# Designing a minibinder for a DUF4304 protein

The target is a DUF4304 domain-containing protein from Oscillospiraceae.

Target sequence: MEKSIEEVVGELLHGDIQQIAKELVAYLRTNGMDFEPGKGYWEDQLYWMVKYQGEYICYILVNGTGDEEKFAPFTVWSDDSNSAWYKDFPLDEAMKELAWKHVDFCENCGGSCSPGKSKIIFGREFHRVCRTTMRFINPDLMELACIKKMVEIRKKDVLKGFSKIYTG

Starting binder: GVRELEAEKARLERRYAELERELERLRAAREAAGGRNYPVLNEAIRDTEYRMIRVEPHILSAERDIRIGLYQNALANEQRNQ

Predicted complex (target, then binder):
Amino acid sequence: MEKSIEEVVGELLHGDIQQIAKELVAYLRTNGMDFEPGKGYWEDQLYWMVKYQGEYICYILVNGTGDEEKFAPFTVWSDDSNSAWYKDFPLDEAMKELAWKHVDFCENCGGSCSPGKSKIIFGREFHRVCRTTMRFINPDLMELACIKKMVEIRKKDVLKGFSKIYTG
Amino acid sequence: GVRELEAEKARLERRYAELERELERLRAAREAAGGRNYPVLNEAIRDTEYRMIRVEPHILSAERDIRIGLYQNALANEQRNQ
Repeated sequence: MEKSIEEVVGELLHGDIQQIAKELVAYLRTNGMDFEPGKGYWEDQLYWMVKYQGEYICYILVNGTGDEEKFAPFTVWSDDSNSAWYKDFPLDEAMKELAWKHVDFCENCGGSCSPGKSKIIFGREFHRVCRTTMRFINPDLMELACIKKMVEIRKKDVLKGFSKIYTG
Repeated sequence: GVRELEAEKARLERRYAELERELERLRAAREAAGGRNYPVLNEAIRDTEYRMIRVEPHILSAERDIRIGLYQNALANEQRNQ
């Protein structure tokens, strides 16, 4: 039997990070997202691909290893399918600065896309950016707000991309 | 172009398969060790699992980009034929 992300968050996370994860998961459910477990069975690392209308929005890892120095309990990555939309989305300066601090740079994780790509993110150019444009490790409440904005942008990308594909 | 994206997806899939084989070897080694070196072997297993988790979104992104590229090529061909 596969455990839901809600069950895993409740069982494996604790304290402030558990509450942040619960809030993010509830937000995603309310916004019409589905959670697809990763293809492999991972012993202590439980992974979900978050989808909206069949398109990937972000990726969530919950880590129950207990070795928090090496494996963060909760990590969220954005999906890079429509990174061009980051260029023009209106965002206040504080949120832009927070997002810029979470740009996910290439770590040579095994993909052949090394050393990453140059991207313009909310008006600023970054080099060596991973396909999962942003990464949030053990997010706090302000970072949670940033994740929600990222999800909003991706949701709008999916809706606009659907329209463009079918009306073209 | 789409051919380049298909080659990228294939490279990522080969990398994922390599990691799967490595994970299988590490798990077999842990089973054979009977408790010896469990912290070292567990760390290697977790690192390998993490690497597989990190590769998967790249495969999905390549699949999406191929779909978009095929659509854009079809649109461009239609415009030229009009």

Every structure and outcome here is computed from a modeled interface, so statements about binding are predictions, not measurements.

1. What does Y16N/L23M/E49L do to the starting binder? The mutant underperforms badly in silico, and the starting design stays. Binder Glu49, in the second helix, lay against target Trp42 and hydrogen-bonded to Gln45, while Tyr16 and Leu23, in the first helix, only grazed the target. Leucine cannot make that hydrogen bond, but the mutant has no reliable modeled placement, so the cause remains open.

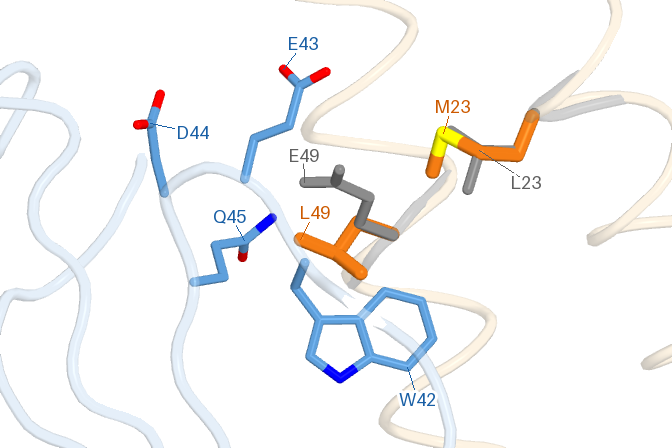
E49L and L23M overlaid on the starting pose near target Trp42, Glu43 and Gln45, with old side chains gray, new ones orange and target residues blue. Here and below, any dashes link polar atoms that lie close in one sampled model; the text follows the consensus of the predictions, so the two can differ.

2. How does L12Y/N37G/A62V compare? Predicted affinity is higher, and this becomes the best design so far. Binder position 12 trades contact with target Gly111 for Gly110, while loop position 37 makes no lasting contact either way. Val62 rests against target Arg131, which alanine hardly reached, and binder Glu8 gains a salt bridge to that arginine. Closer engagement of Arg131 may help, though no substitution is tested alone.

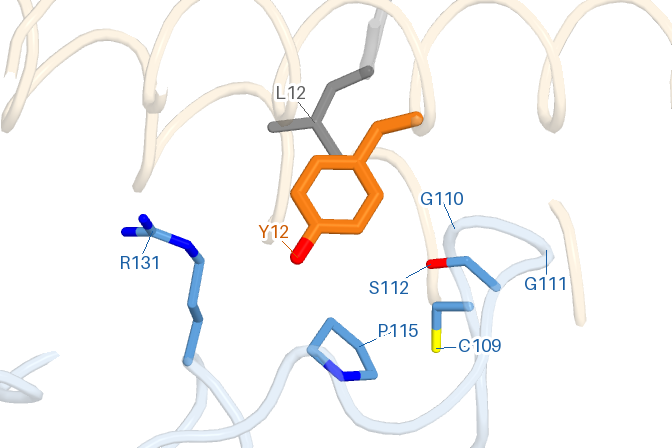
L12Y beside target Gly110, Gly111 and Ser112.

3. What happens with E8W/R15V/H58W? It underperforms the best design so far in silico and is dropped. Binder Trp8 leans on target Pro115, giving up glutamate's salt bridge to Arg131. Val15 still touches target Gly110, and Trp58 keeps histidine's neighbors, Cys109, Cys130 and Arg131. Binder Ser61 also loses contact with Arg131, and binder Asp65 loses polar links. The added aromatic bulk apparently does not repay these losses.

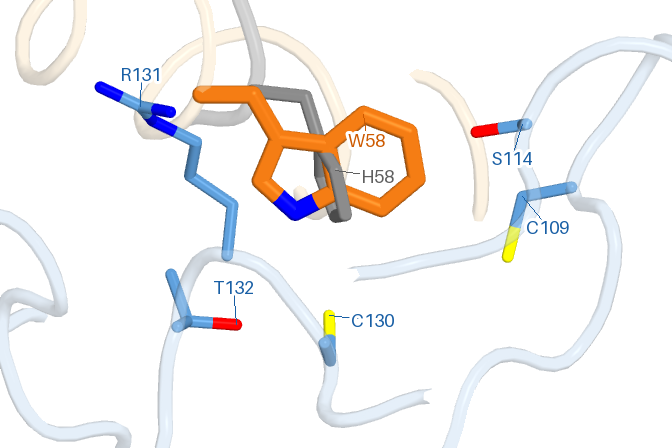
H58W among target Cys109, Cys130 and Arg131.

4. What about three lysines in the second helix, R46K/V55K/R64K? Predicted affinity is about the same, so none is kept. Binder Lys46 lacks arginine's salt bridge to target Asp44 but hydrogen-bonds to Asn63 and Thr65. Lys55 exchanges valine's contact with target Cys109 for a hydrogen bond to Ser112, and Lys64 preserves the salt bridge to target Asp79. Gains and losses may simply cancel.

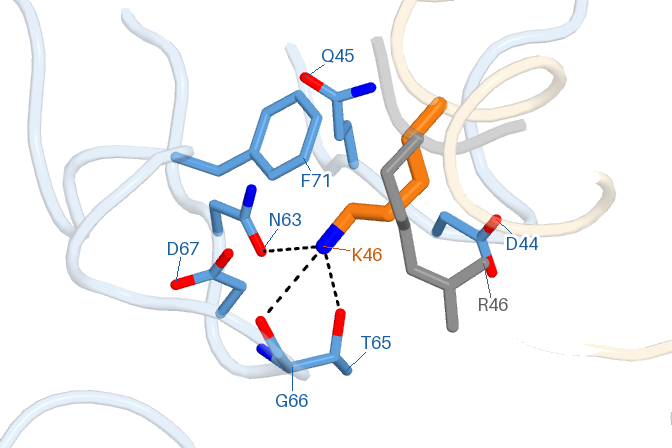
R46K with target Asp44, Gln45, Asn63, Thr65 and Phe71.

5. How does I53H/E56D/L60M fare along the same helix? Its predicted affinity is lower, and it is set aside. Binder His53 retains target Trp42 and Tyr47 and swaps Gln45 for Leu61, putting a polar ring in largely hydrophobic surroundings. Asp56, a carbon shorter than glutamate, loses the hydrogen bond to target Tyr47. Met60 meets target Met49 and Tyr56 just as leucine did, making the other two substitutions likelier causes.

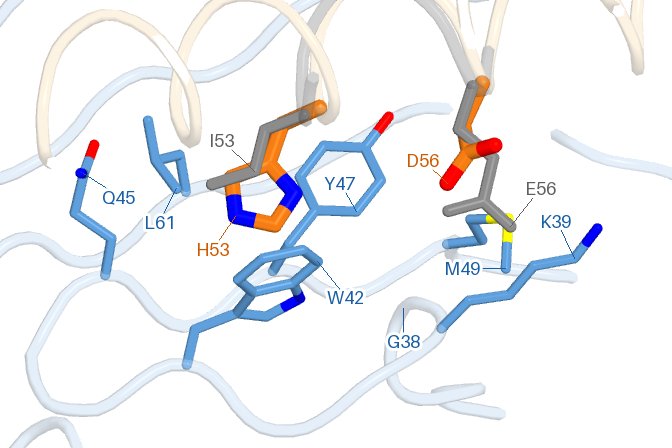
I53H and E56D near target Lys39, Trp42, Tyr47 and Leu61.

6. Does E63Q, also in the second helix, make a difference? The mutant performs about equally in silico and is not adopted. Neither glutamate nor glutamine at binder position 63 holds a contact with the target, which probably explains why removing the charge matters so little.

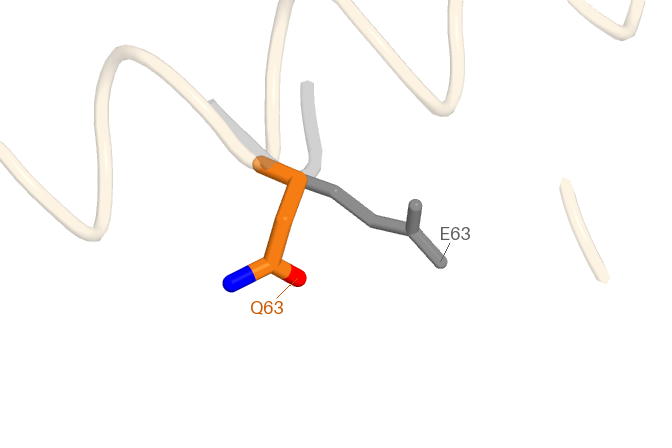
E63Q, with no target residue near enough to draw.

7. And E56H on its own? It outperforms the best design so far in silico and takes its place. Binder His56 keeps glutamate's hydrogen bond to target Tyr47 and adds packing against both Tyr47 and Met49. The likely advantage is that an imidazole offers hydrogen-bonding atoms and a flat surface together, suiting an aromatic and a sulfur-containing neighbor.

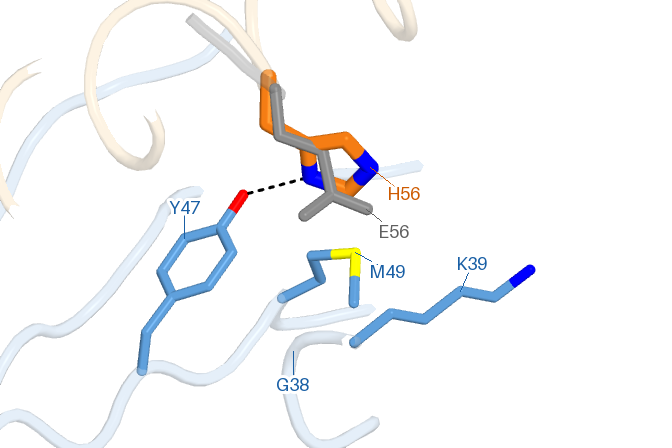
E56H beside target Lys39, Tyr47 and Met49.

8. What does V62L do in the second helix? Predicted affinity is essentially unchanged, and valine stays. Both binder side chains lie against target Arg131, whose long aliphatic stem can accommodate a nonpolar partner. Leucine's extra carbon finds nothing new to touch.

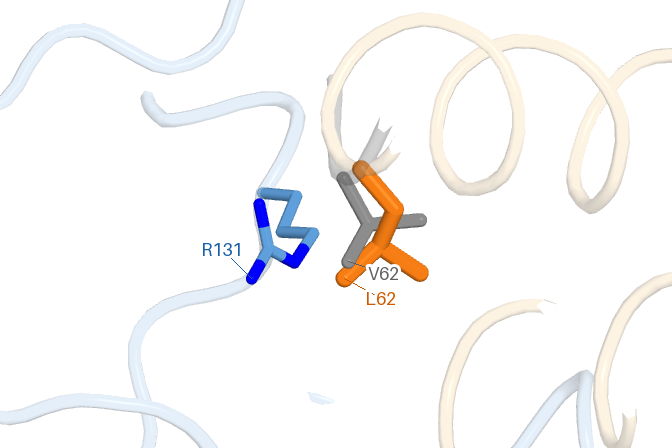
V62L next to target Arg131.

9. Where does E43H/H58D/D65S land? The mutant underperforms in silico and is discarded. Binder His43 still touches target Lys70 but loses glutamate's salt bridge to it and the contact with Phe71. Asp58 only brushes the target where histidine sat against Cys130 and Arg131. Ser65 offers target Arg131 a hydrogen bond in place of aspartate's salt bridge. Lost charge pairing and thinner packing could both contribute.

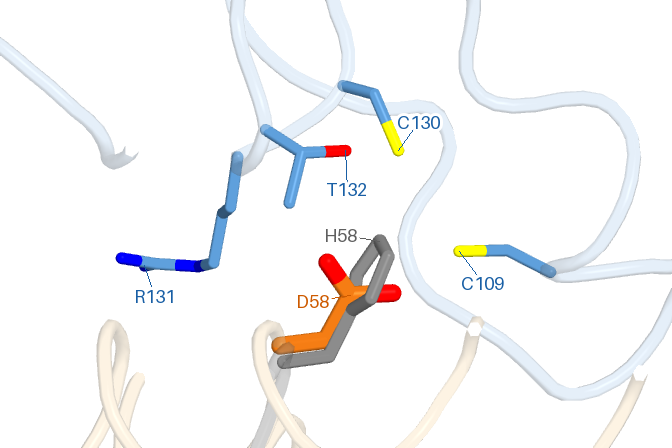
H58D near target Cys109, Cys130, Arg131 and Thr132.

10. What comes of E8Y/R30N/Y50I? Predicted affinity is much lower, so the best design so far stands. In the first helix, binder Tyr8 and Asn30 forfeit salt bridges to target Arg131 and Glu43, respectively. In the second, Tyr50 lay against target Leu61 and Trp77, whereas isoleucine scarcely reaches Leu61. Hydrophobicity without the ring's reach may be inadequate, although the lost salt bridges could matter as much.

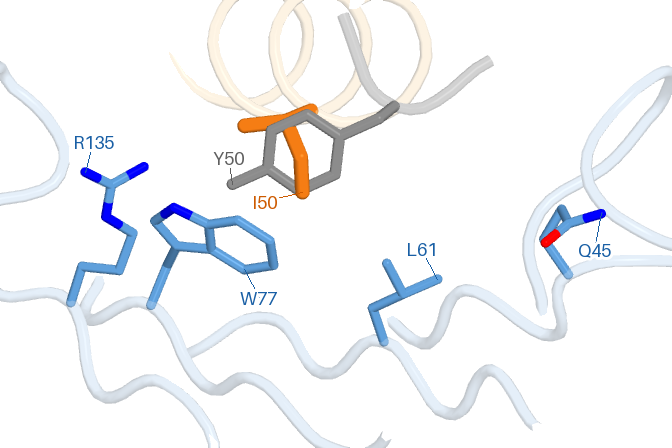
Y50I with target Gln45, Leu61, Trp77 and Arg135.

11. How does V62P behave? It underperforms in silico, and valine is retained. Binder Pro62 still touches target Arg131, but farther away, binder Glu49 and Met52 lose their packing on target Trp42. Proline lacks the backbone NH that a helix uses for hydrogen bonding, so it may distort the second helix and disturb distant contacts.

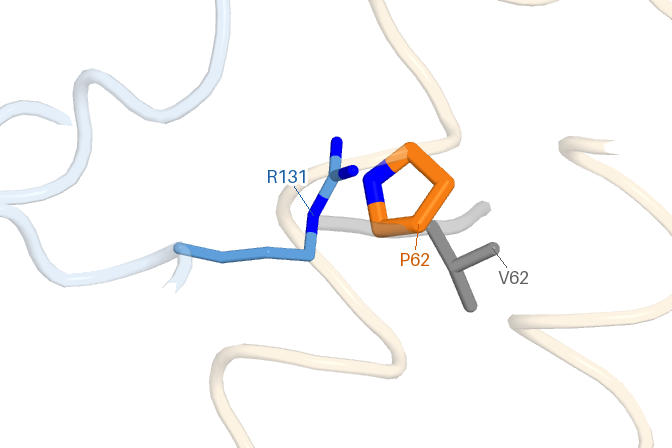
V62P next to target Arg131.

12. What is the effect of E8K/D47N/I53L? Predicted affinity is lower, and nothing carries forward. Binder Lys8 reverses the charge that paired with target Arg131 and holds no contact. Asn47 gains a hydrogen bond to target Glu69, and Leu53 adds target Leu61 to Trp42 and Tyr47. Meanwhile, binder Glu43 loses its salt bridge to target Lys70. The broken charge pairs plausibly outweigh the new contacts.

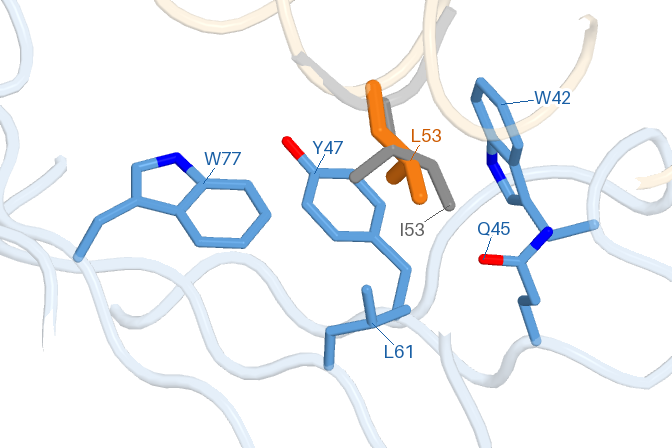
I53L among target Trp42, Tyr47, Leu61 and Trp77.

13. How about Y12L/Y50D/H56N? This mutant underperforms by a wide margin in silico and is not kept. The binder shifts position, with Leu12 lying along target Cys109, Gly110 and Gly111. Binder Asp50 pairs with target Arg135 and touches Phe71 but abandons Leu61 and Trp77. Asn56 maintains its interaction with target Tyr47 while losing Met49. Both large drops involving position 50 remove its ring, suggesting that it matters, though neither isolates it.

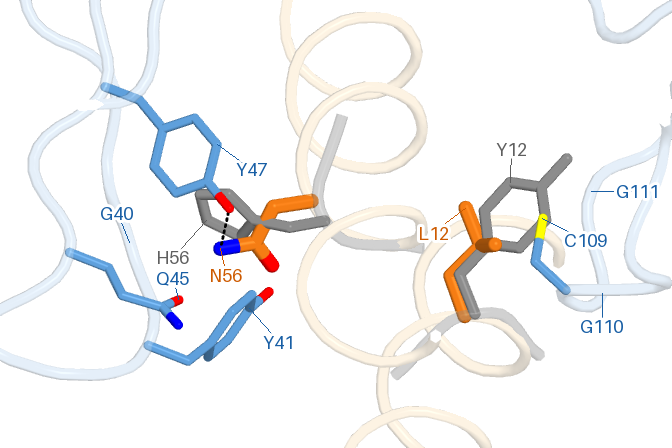
H56N and Y12L near target Tyr47 and Cys109 to Gly111, with the earlier binder overlaid on the new pose.

14. What does R11E/M52D/V55K bring? Predicted affinity falls sharply, and the mutant is dropped. It has no dependable modeled pose, so only the old contacts offer clues. Binder Arg11 hardly met the target, Met52 rested on target Trp42, and Val55 on Cys109. V55K was tolerated in mutant 4, in different company, so a charged aspartate facing the tryptophan is a reasonable but unproven suspect.

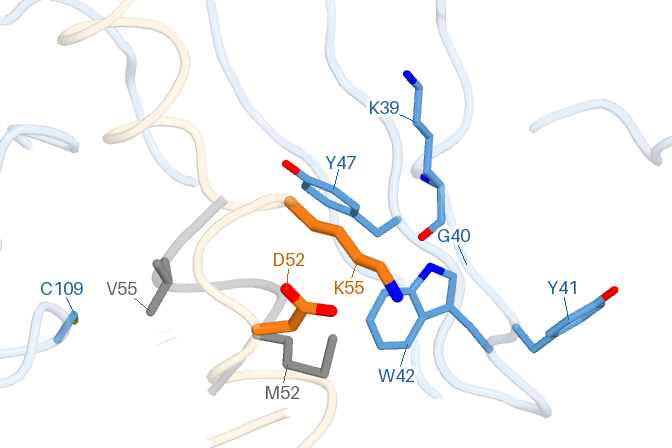
V55K and M52D overlaid on the earlier pose near target Trp42, Tyr47 and Cys109.

15. What follows from Y12L/P57M/Q79R? The mutant outperforms the best design so far in silico, and all three substitutions are kept. Binder Met57 retains proline's contacts with target Tyr59 and Thr132 and reaches Trp77 instead of Tyr47. Leu12 only skims target Gly111, where tyrosine rested on Gly110, and position 79 has no lasting contact before or after. Methionine is the plausible contributor, being flexible, nonpolar and well suited to a helix, but it is not tested alone.

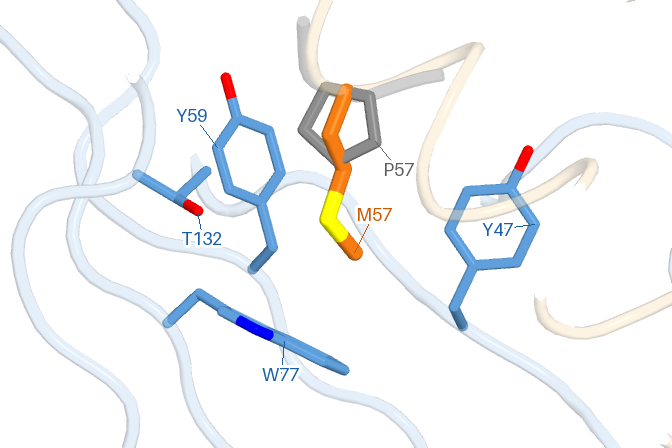
P57M among target Tyr47, Tyr59, Trp77 and Thr132.

Mutant 15 is the best design overall, with a confidently modeled interface and much higher predicted affinity than the start. It carries N37G/E56H/P57M/A62V/Q79R, with position 12 back to leucine.

Final binder: GVRELEAEKARLERRYAELERELERLRAAREAAGGRGYPVLNEAIRDTEYRMIRVHMHILSVERDIRIGLYQNALANERRNQ

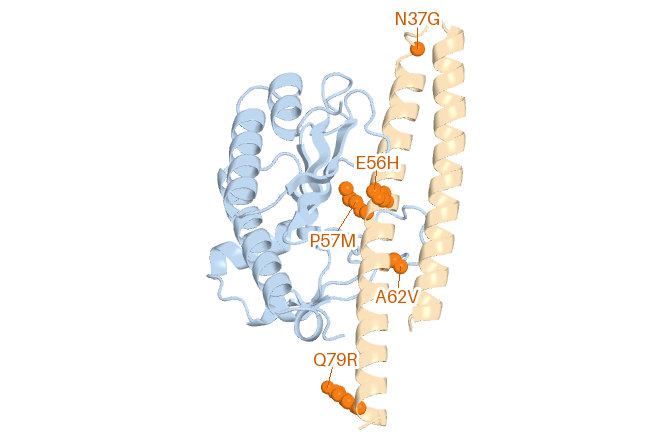
The final complex, with the target pale blue, the binder pale orange and side chains that differ from the start as orange spheres.

The predictions favor a binder whose second helix covers the target's aromatic and hydrophobic residues. That means a large ring at binder position 50 for target Leu61 and Trp77, methionine at 52 and isoleucine at 53 for Trp42, methionine at 57 for Tyr59 and Trp77, and a nonpolar residue at 60 for Met49 and Tyr56. Histidine at 56, both packing and hydrogen-bonding against target Tyr47, is the only improvement shown in isolation.

Around that core, the favored designs match charges. Binder Glu8 and Asp65 pair with target Arg131, and binder Glu43 with target Lys70. Binder Arg46, Arg54 and Arg64 meet target Asp44, Asp104 and Asp79, respectively, with lysine apparently tolerated at 46 and 64. Valine or leucine suits binder position 62, beside target Arg131, while 63 accepts glutamate or glutamine.

The predictions disfavor proline at binder position 62. With less certainty, because the substitutions came in groups, they also argue against aspartate at 50, 52, 56 or 58, losing the ring at 50, and giving up the acidic side chains that face the target's Arg131 and Lys70.